Reshaping a nanobody against a Campylobacter DUF6984 protein

A tryptophan on a strand of the target, a DUF6984 family protein from Campylobacter, offers a broad aromatic face beside acidic side chains. Our binder is a nanobody that covers this patch. All structures and binding outcomes here come from computation, and none has been measured.

Target sequence: MRKIRPITTDELRLLNQILKNVYQLRKDRFFYVYEVVTLNDGGMGSFCFYYNNGVDPGKLEDKVYAIGEIEFFDIDNVGCLATLYAYNDNRVAELDIWKYDFSQLKQIPKYF

Starting nanobody: EVQLVESGGGLVQAGGSLRLSCVASGITLIGNRLAWYRQPPGNERDWVATIKDGGTGYADSVKGRFTVSRDNAKNTLYLQMNSLEPEDTATYYCWDRDYYIWGQGTLVTVSS

A model of the two together, with the target as the first chain:
Amino acid sequence: MRKIRPITTDELRLLNQILKNVYQLRKDRFFYVYEVVTLNDGGMGSFCFYYNNGVDPGKLEDKVYAIGEIEFFDIDNVGCLATLYAYNDNRVAELDIWKYDFSQLKQIPKYF
Amino acid sequence: EVQLVESGGGLVQAGGSLRLSCVASGITLIGNRLAWYRQPPGNERDWVATIKDGGTGYADSVKGRFTVSRDNAKNTLYLQMNSLEPEDTATYYCWDRDYYIWGQGTLVTVSS
Repeated sequence: MRKIRPITTDELRLLNQILKNVYQLRKDRFFYVYEVVTLNDGGMGSFCFYYNNGVDPGKLEDKVYAIGEIEFFDIDNVGCLATLYAYNDNRVAELDIWKYDFSQLKQIPKYF
Repeated sequence: EVQLVESGGGLVQAGGSLRLSCVASGITLIGNRLAWYRQPPGNERDWVATIKDGGTGYADSVKGRFTVSRDNAKNTLYLQMNSLEPEDTATYYCWDRDYYIWGQGTLVTVSS
């Protein structure tokens, strides 16, 4: 079982930058918690939100939808795409990071 | 209706080879980020390999033994598995990141 942990300051900054762009386009409000689980994606930095009394993320009927994304560069100058997903009840589900060369993410940017 | 269906799993002796297939219906795989994951008995899903356009990434445990590829004409993702070890025993899942869709899985058992 993957370990539940607090969201880091860097991860929260990335999340909030994406949400800033989302709120410029949508009136809906999105909700999240500070407990997350790192996804095993080869170290590219993706994670999902852990809701203690929430919906089981393994259920096949639970669809998520991309709500926003942002591009950034890692410190090795490789491009990354961060995509935020939510459930249809507006709980934030997952933040996916795709580093374009599939190498390990070294650092989430300090500034956006 | 959109679905991914894996096949090609089975029982194989250590040192053997298998080729897994993942056929998509209701969507095209062209241009999508596609991955293989595996879930060993009693464990969580682990990343195996990813393909996007001409780029591929592999988990360290499978590098040099497994090859991910796709056939656009057949709308099919493949995983060629060579030099199989008992530690490769797992249910293998294909994943389309763009549609956020998992397949149902195919079981691979590697006997010593």

Residues are numbered sequentially along each chain, without an antibody numbering scheme. The tryptophan is target Trp98, and the binder's Arg33 (CDR1) and Lys52 (CDR2) lie against it. Arg33 also forms a salt bridge with target Asp96. In CDR3, Arg97 pairs with target Glu94 and Asp96, while binder Tyr100 rests on target Val64, Tyr85 and Glu94 and hydrogen bonds to that glutamate. Thr50 in CDR2 meets target Phe102, and framework residues 44 to 47 reach the target's N terminus and Asn40 loop.

Each variant changes the binder and is compared with the parent sequence, the best design so far.

For the variant with Thr56 to Leu, Gly57 to Ile and Arg97 to His, predicted affinity declines sharply. The CDR2 positions only graze target Phe102 in the parent, whereas Arg97 supplies salt bridges that a mostly neutral histidine is unlikely to keep. The variant has no reliable placement on the target, so we cannot say which change matters.

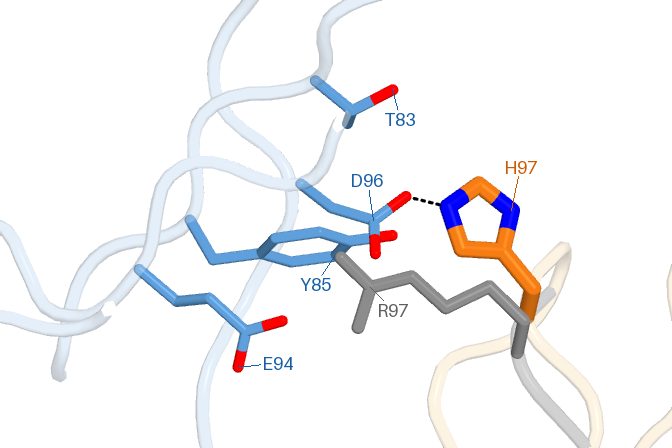
Arg97 to His near target Glu94 and Asp96, with the old side chain gray, the new one orange and target residues blue. These views use one predicted model apiece and draw its polar contacts as dashes; the text follows the consensus of the predictions, so the two can differ.

Versus the parent sequence, Thr56 to Ile with Gly57 to Arg is predicted to bind worse. Larger side chains could in principle reach target Phe102, but no dependable complex emerges. Glycine permits tight spacing and unusual backbone angles, which CDR2 may need here.

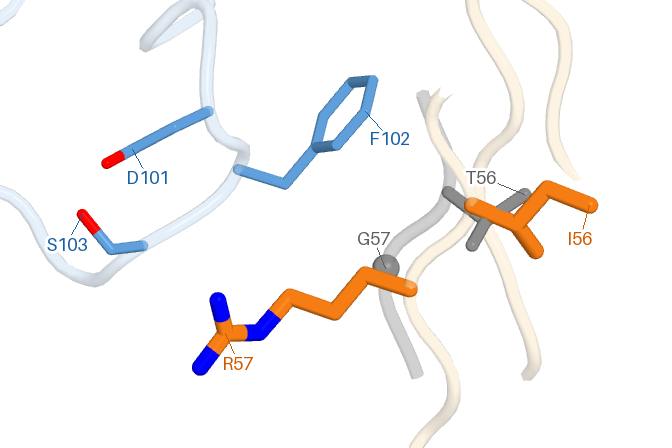
Gly57 to Arg and Thr56 to Ile near target Asp101, Phe102 and Ser103.

One would expect the variant with Thr56 to Gly, Tyr100 to Thr and Ile101 to Gln to bind much more weakly than the parent. Its position is uncertain. Ile101 has no lasting contact to lose, but threonine is probably too short to replace the ring lying against target Val64 and Tyr85.

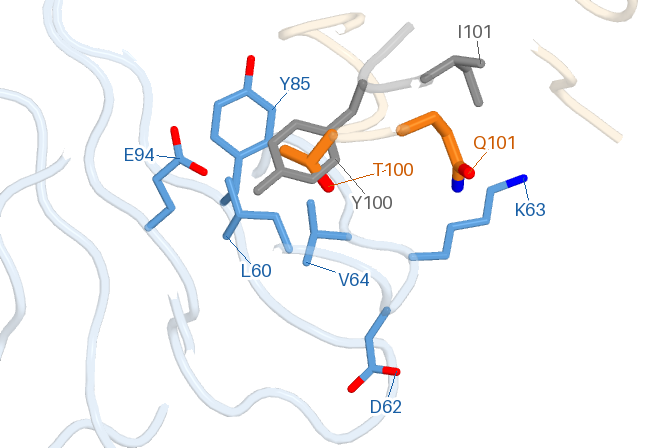
Tyr100 to Thr and Ile101 to Gln near target Val64, Tyr85 and Glu94.

Under Arg33 to Met, Thr50 to Ile and Arg97 to Tyr, the modelled interface becomes far weaker. No trustworthy binding mode remains. Both arginines facing target Asp96 are gone, which plausibly leaves this acidic patch poorly matched, although the change beside target Phe102 may contribute.

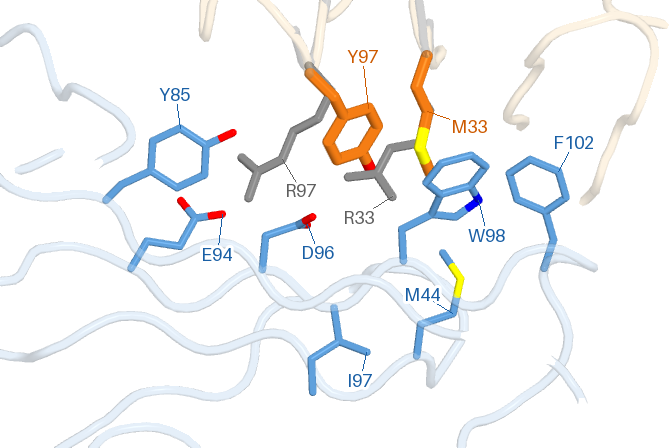
Arg97 to Tyr and Arg33 to Met, laid onto the parent's pose, near target Glu94, Asp96 and Trp98.

According to the prediction, combining Arg33 to Lys, Thr50 to Asn and Gly57 to Leu makes the binder worse at holding the target. Lysine keeps the charge but lacks the flat guanidinium group that suits both target Asp96 and Trp98. With the placement unresolved and both other changes near target Phe102, that explanation is tentative.

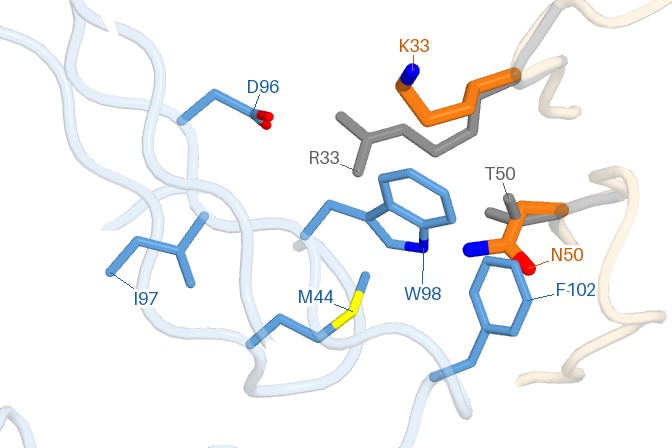
Arg33 to Lys and Thr50 to Asn, laid onto the parent's pose, near target Asp96, Trp98 and Phe102.

On this prediction, Thr56 to Ile with Gly57 to Met would make binding much weaker. The faint contacts with target Phe102 give way to an ill-defined complex. The earlier Ile56 variant differs only in having arginine at 57, so methionine appears the costlier partner, for reasons the contacts do not reveal.

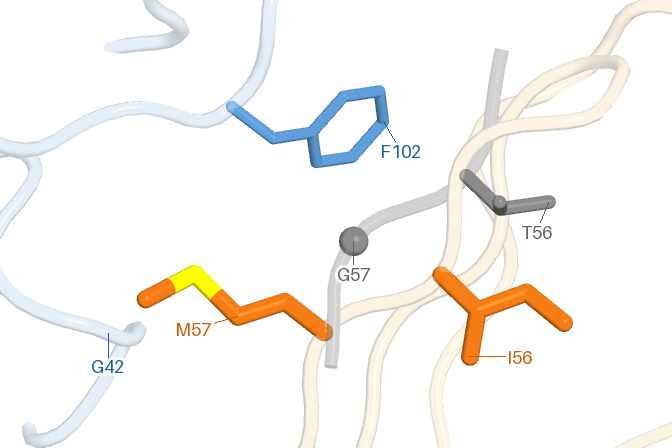
Gly57 to Met and Thr56 to Ile near target Gly42 and Phe102.

For the Gly57 to Asn and Arg97 to Lys variant, computed affinity declines. Lysine could still attract target Glu94 and Asp96, yet the model cannot settle on an arrangement. Keeping that charge is insufficient, at least when Gly57 is also replaced.

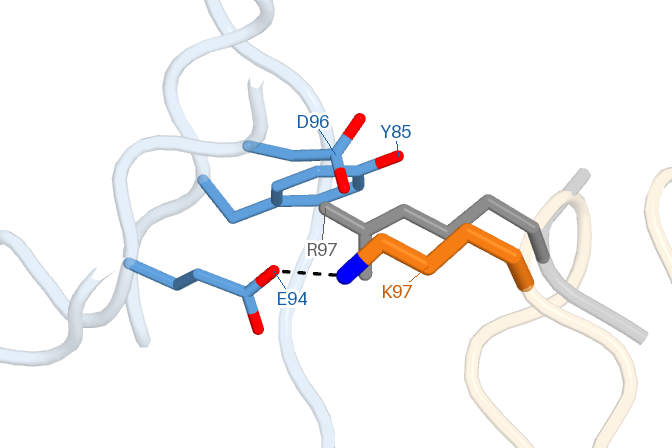
Arg97 to Lys near target Tyr85, Glu94 and Asp96.

Versus the parent, Thr56 to Ser with Tyr100 to Trp binds worse in the model. Tryptophan retains a ring and a hydrogen bond donor, but may be too bulky to sit among target Val64, Tyr85 and Glu94. Its actual contacts are uncertain, and the serine could share responsibility.

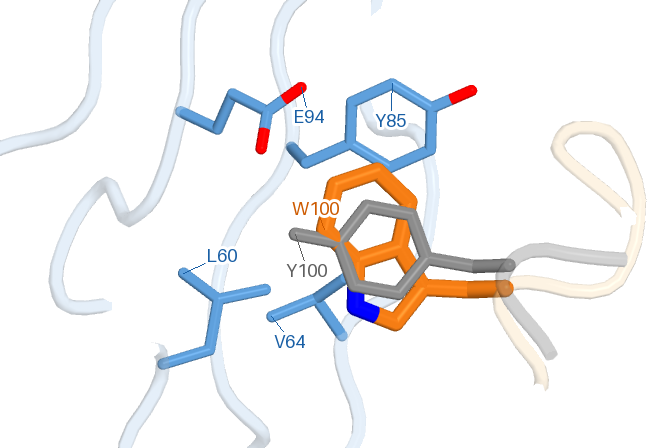
Tyr100 to Trp near target Leu60, Val64, Tyr85 and Glu94.

One would expect Arg33 to Leu, Arg97 to Ser and Tyr100 to Phe together to bind far more weakly. No convincing complex forms. The changes remove the charges and the hydroxyl that engage target Asp96 and Glu94, and keeping an aromatic ring does not appear to compensate.

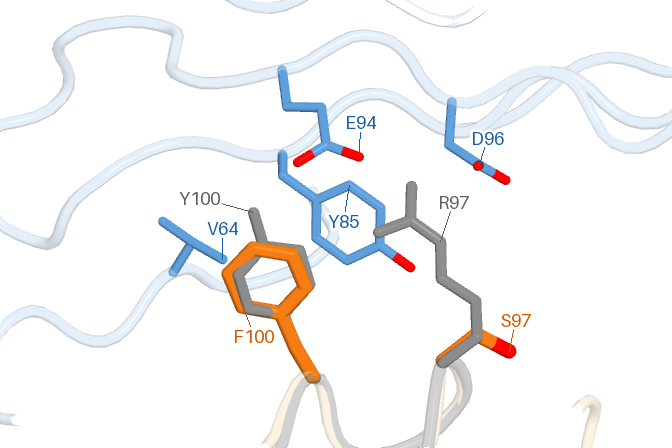
Tyr100 to Phe and Arg97 to Ser, laid onto the parent's pose, near target Tyr85, Glu94 and Asp96.

Under Arg97 to His and Tyr100 to His, the predicted interface becomes stronger. His97 trades the salt bridges for a hydrogen bond to target Asp96, stays close against it and adds contact with target Tyr85. His100 keeps the tyrosine's partners, including the Glu94 hydrogen bond, and reaches target Leu60. The framework shifts too: Tyr37 and Arg45 gain hydrogen bonds to target Asn40, while several links to target Arg2 disappear.

Compact polar rings seem to suit this mixed aromatic and acidic surface. His97 also appears in the first variant, so its value may depend on the accompanying changes. Both histidines enter the parent sequence.

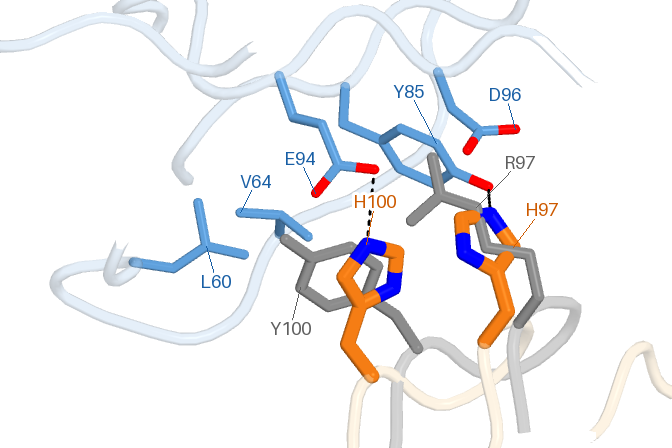
Tyr100 to His and Arg97 to His near target Val64, Tyr85, Glu94 and Asp96.

According to the prediction, Arg33 to Met with His100 to Leu makes the binder much worse at holding the target. Its placement becomes doubtful. Neither nonpolar side chain can replace the salt bridge to target Asp96 or the hydrogen bond to target Glu94, a likely source of the decline.

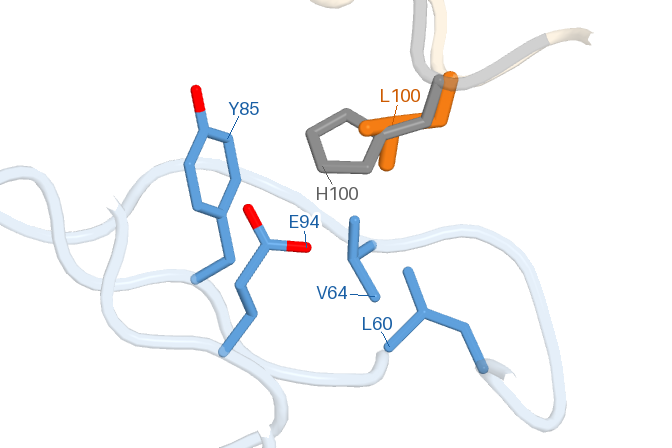
His100 to Leu, laid onto the parent's pose, near target Leu60, Val64, Tyr85 and Glu94.

On this prediction, Gly55 to Leu, Thr56 to Leu and Gly57 to Arg would make binding weaker. Leu55 and Arg57 now press against target Phe102, while Leu56 remains marginal. Elsewhere, His100 loses its packing with target Leu60 and Glu94, and Arg45 its backbone bond to target Asn40. Added contact at one edge may disturb the fit at another.

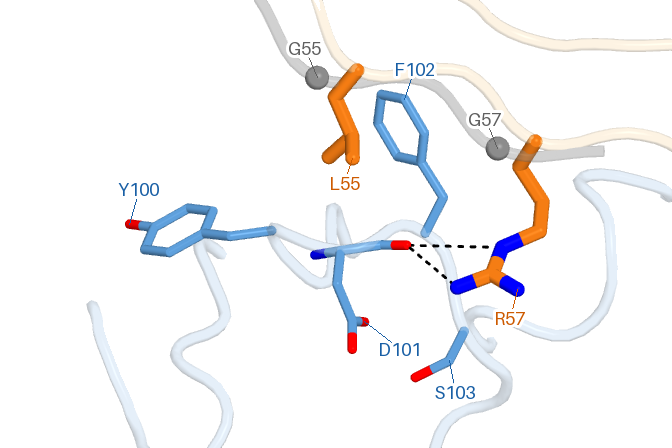
Gly57 to Arg and Gly55 to Leu near target Tyr100, Asp101, Phe102 and Ser103.

For the variant with Thr28 to Asp, Leu34 to Val and Gly55 to Leu, predicted affinity improves. The CDR1 changes make no persistent target contact. Leu55 again meets target Phe102, a good hydrophobic match, this time with Thr56 and Gly57 intact. Binder Asp46 regains its hydrogen bond to target Asn40, while His100 leaves target Leu60. Leucine is a plausible contributor but is never tested alone, and all three changes carry forward.

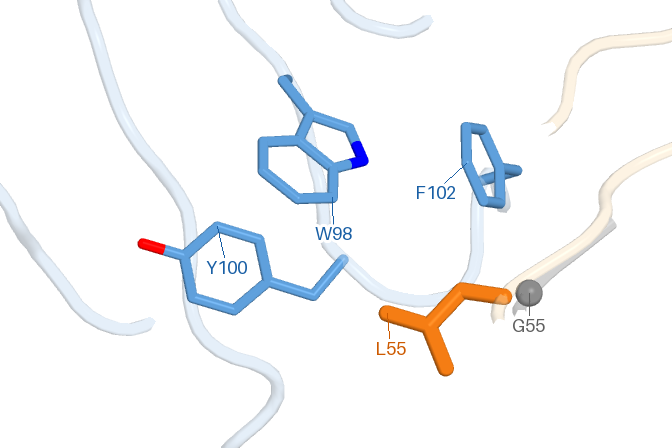
Gly55 to Leu near target Trp98, Tyr100 and Phe102.

Versus this new parent, Gly54 to Val with Asp98 to Lys is predicted to bind better. Neither position, in CDR2 and CDR3 respectively, steadily touches the target before or after. Binder Trp47 gains a backbone hydrogen bond with target Asn40 as Arg45 loses one, and it now contacts target Met44. His97 gives up packing against target Asp96 and hydrogen bonds to target Thr83. The effect is presumably indirect, perhaps through loop shape or a more positive charge facing an acidic site. Both changes are kept.

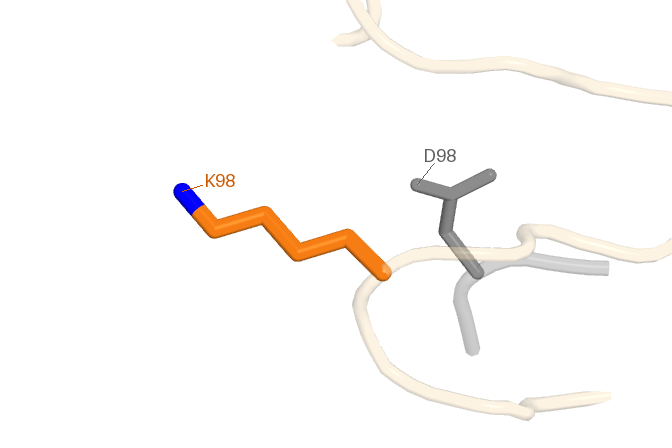
Asp98 to Lys, with no target residue close enough to be drawn.

One would expect the Arg33 to His and Lys52 to His variant to bind much more weakly than the parent. Both histidines still lie against target Trp98, but the salt bridge to target Asp96 is lost. Leu55, which rests on Trp98 in this parent, also loses that contact. Covering the tryptophan seems insufficient without long, positively charged side chains.

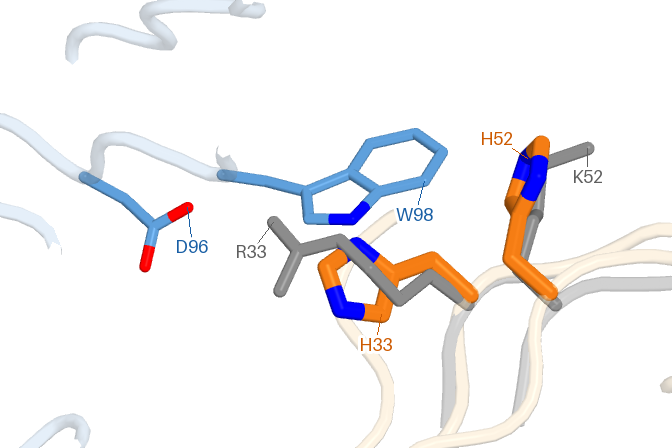
Arg33 to His and Lys52 to His near target Asp96 and Trp98.

Under Leu55 to Met and Gly57 to Asp, the modelled interface becomes far weaker, with no well-defined complex. Methionine may fit target Trp98 less snugly, and aspartate puts a negative charge beside target Phe102. Either could contribute.

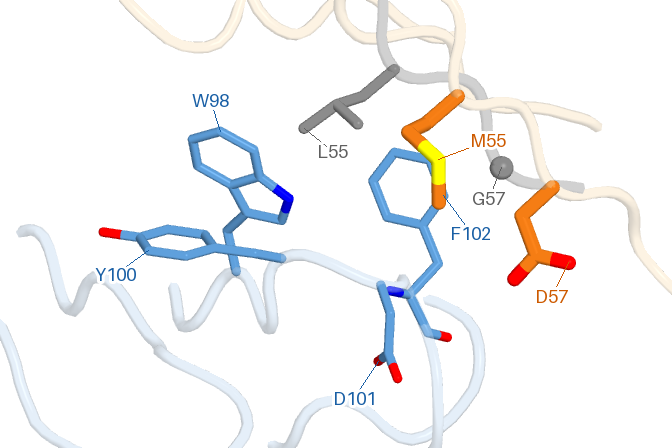
Leu55 to Met and Gly57 to Asp near target Trp98, Asp101 and Phe102.

The best design carries Thr28 to Asp, Leu34 to Val, Gly54 to Val, Gly55 to Leu, Arg97 to His, Asp98 to Lys and Tyr100 to His. It is predicted to bind far better than the starting nanobody, with a confidently modelled interface.

Final nanobody: EVQLVESGGGLVQAGGSLRLSCVASGIDLIGNRVAWYRQPPGNERDWVATIKDVLTGYADSVKGRFTVSRDNAKNTLYLQMNSLEPEDTATYYCWDHKYHIWGQGTLVTVSS

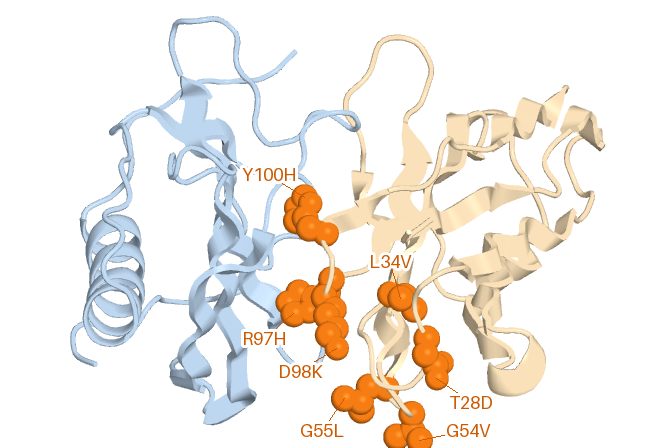
The final complex, with the target pale blue, the binder pale orange and side chains that differ from the start as orange spheres.

For this target, the predictions favor binder Arg33 spanning target Asp96 and Trp98, with Lys52 and Leu55 also covering the tryptophan. In CDR3 they favor compact polar rings: His97 against target Thr83, with a backbone bond to target Tyr85, and His100 among target Val64, Tyr85 and Glu94. Binder Thr50 and Trp47 cover target Phe102, while Glu44, Asp46 and Trp47 hydrogen bond to target Asn40.

The predictions argue against replacing Arg33, removing the hydrogen bond donor at binder position 100, or altering Thr56 and Gly57. Every variant that does so fares worse, although each carries several changes, so these cautions are firmer for the combinations than for any single residue.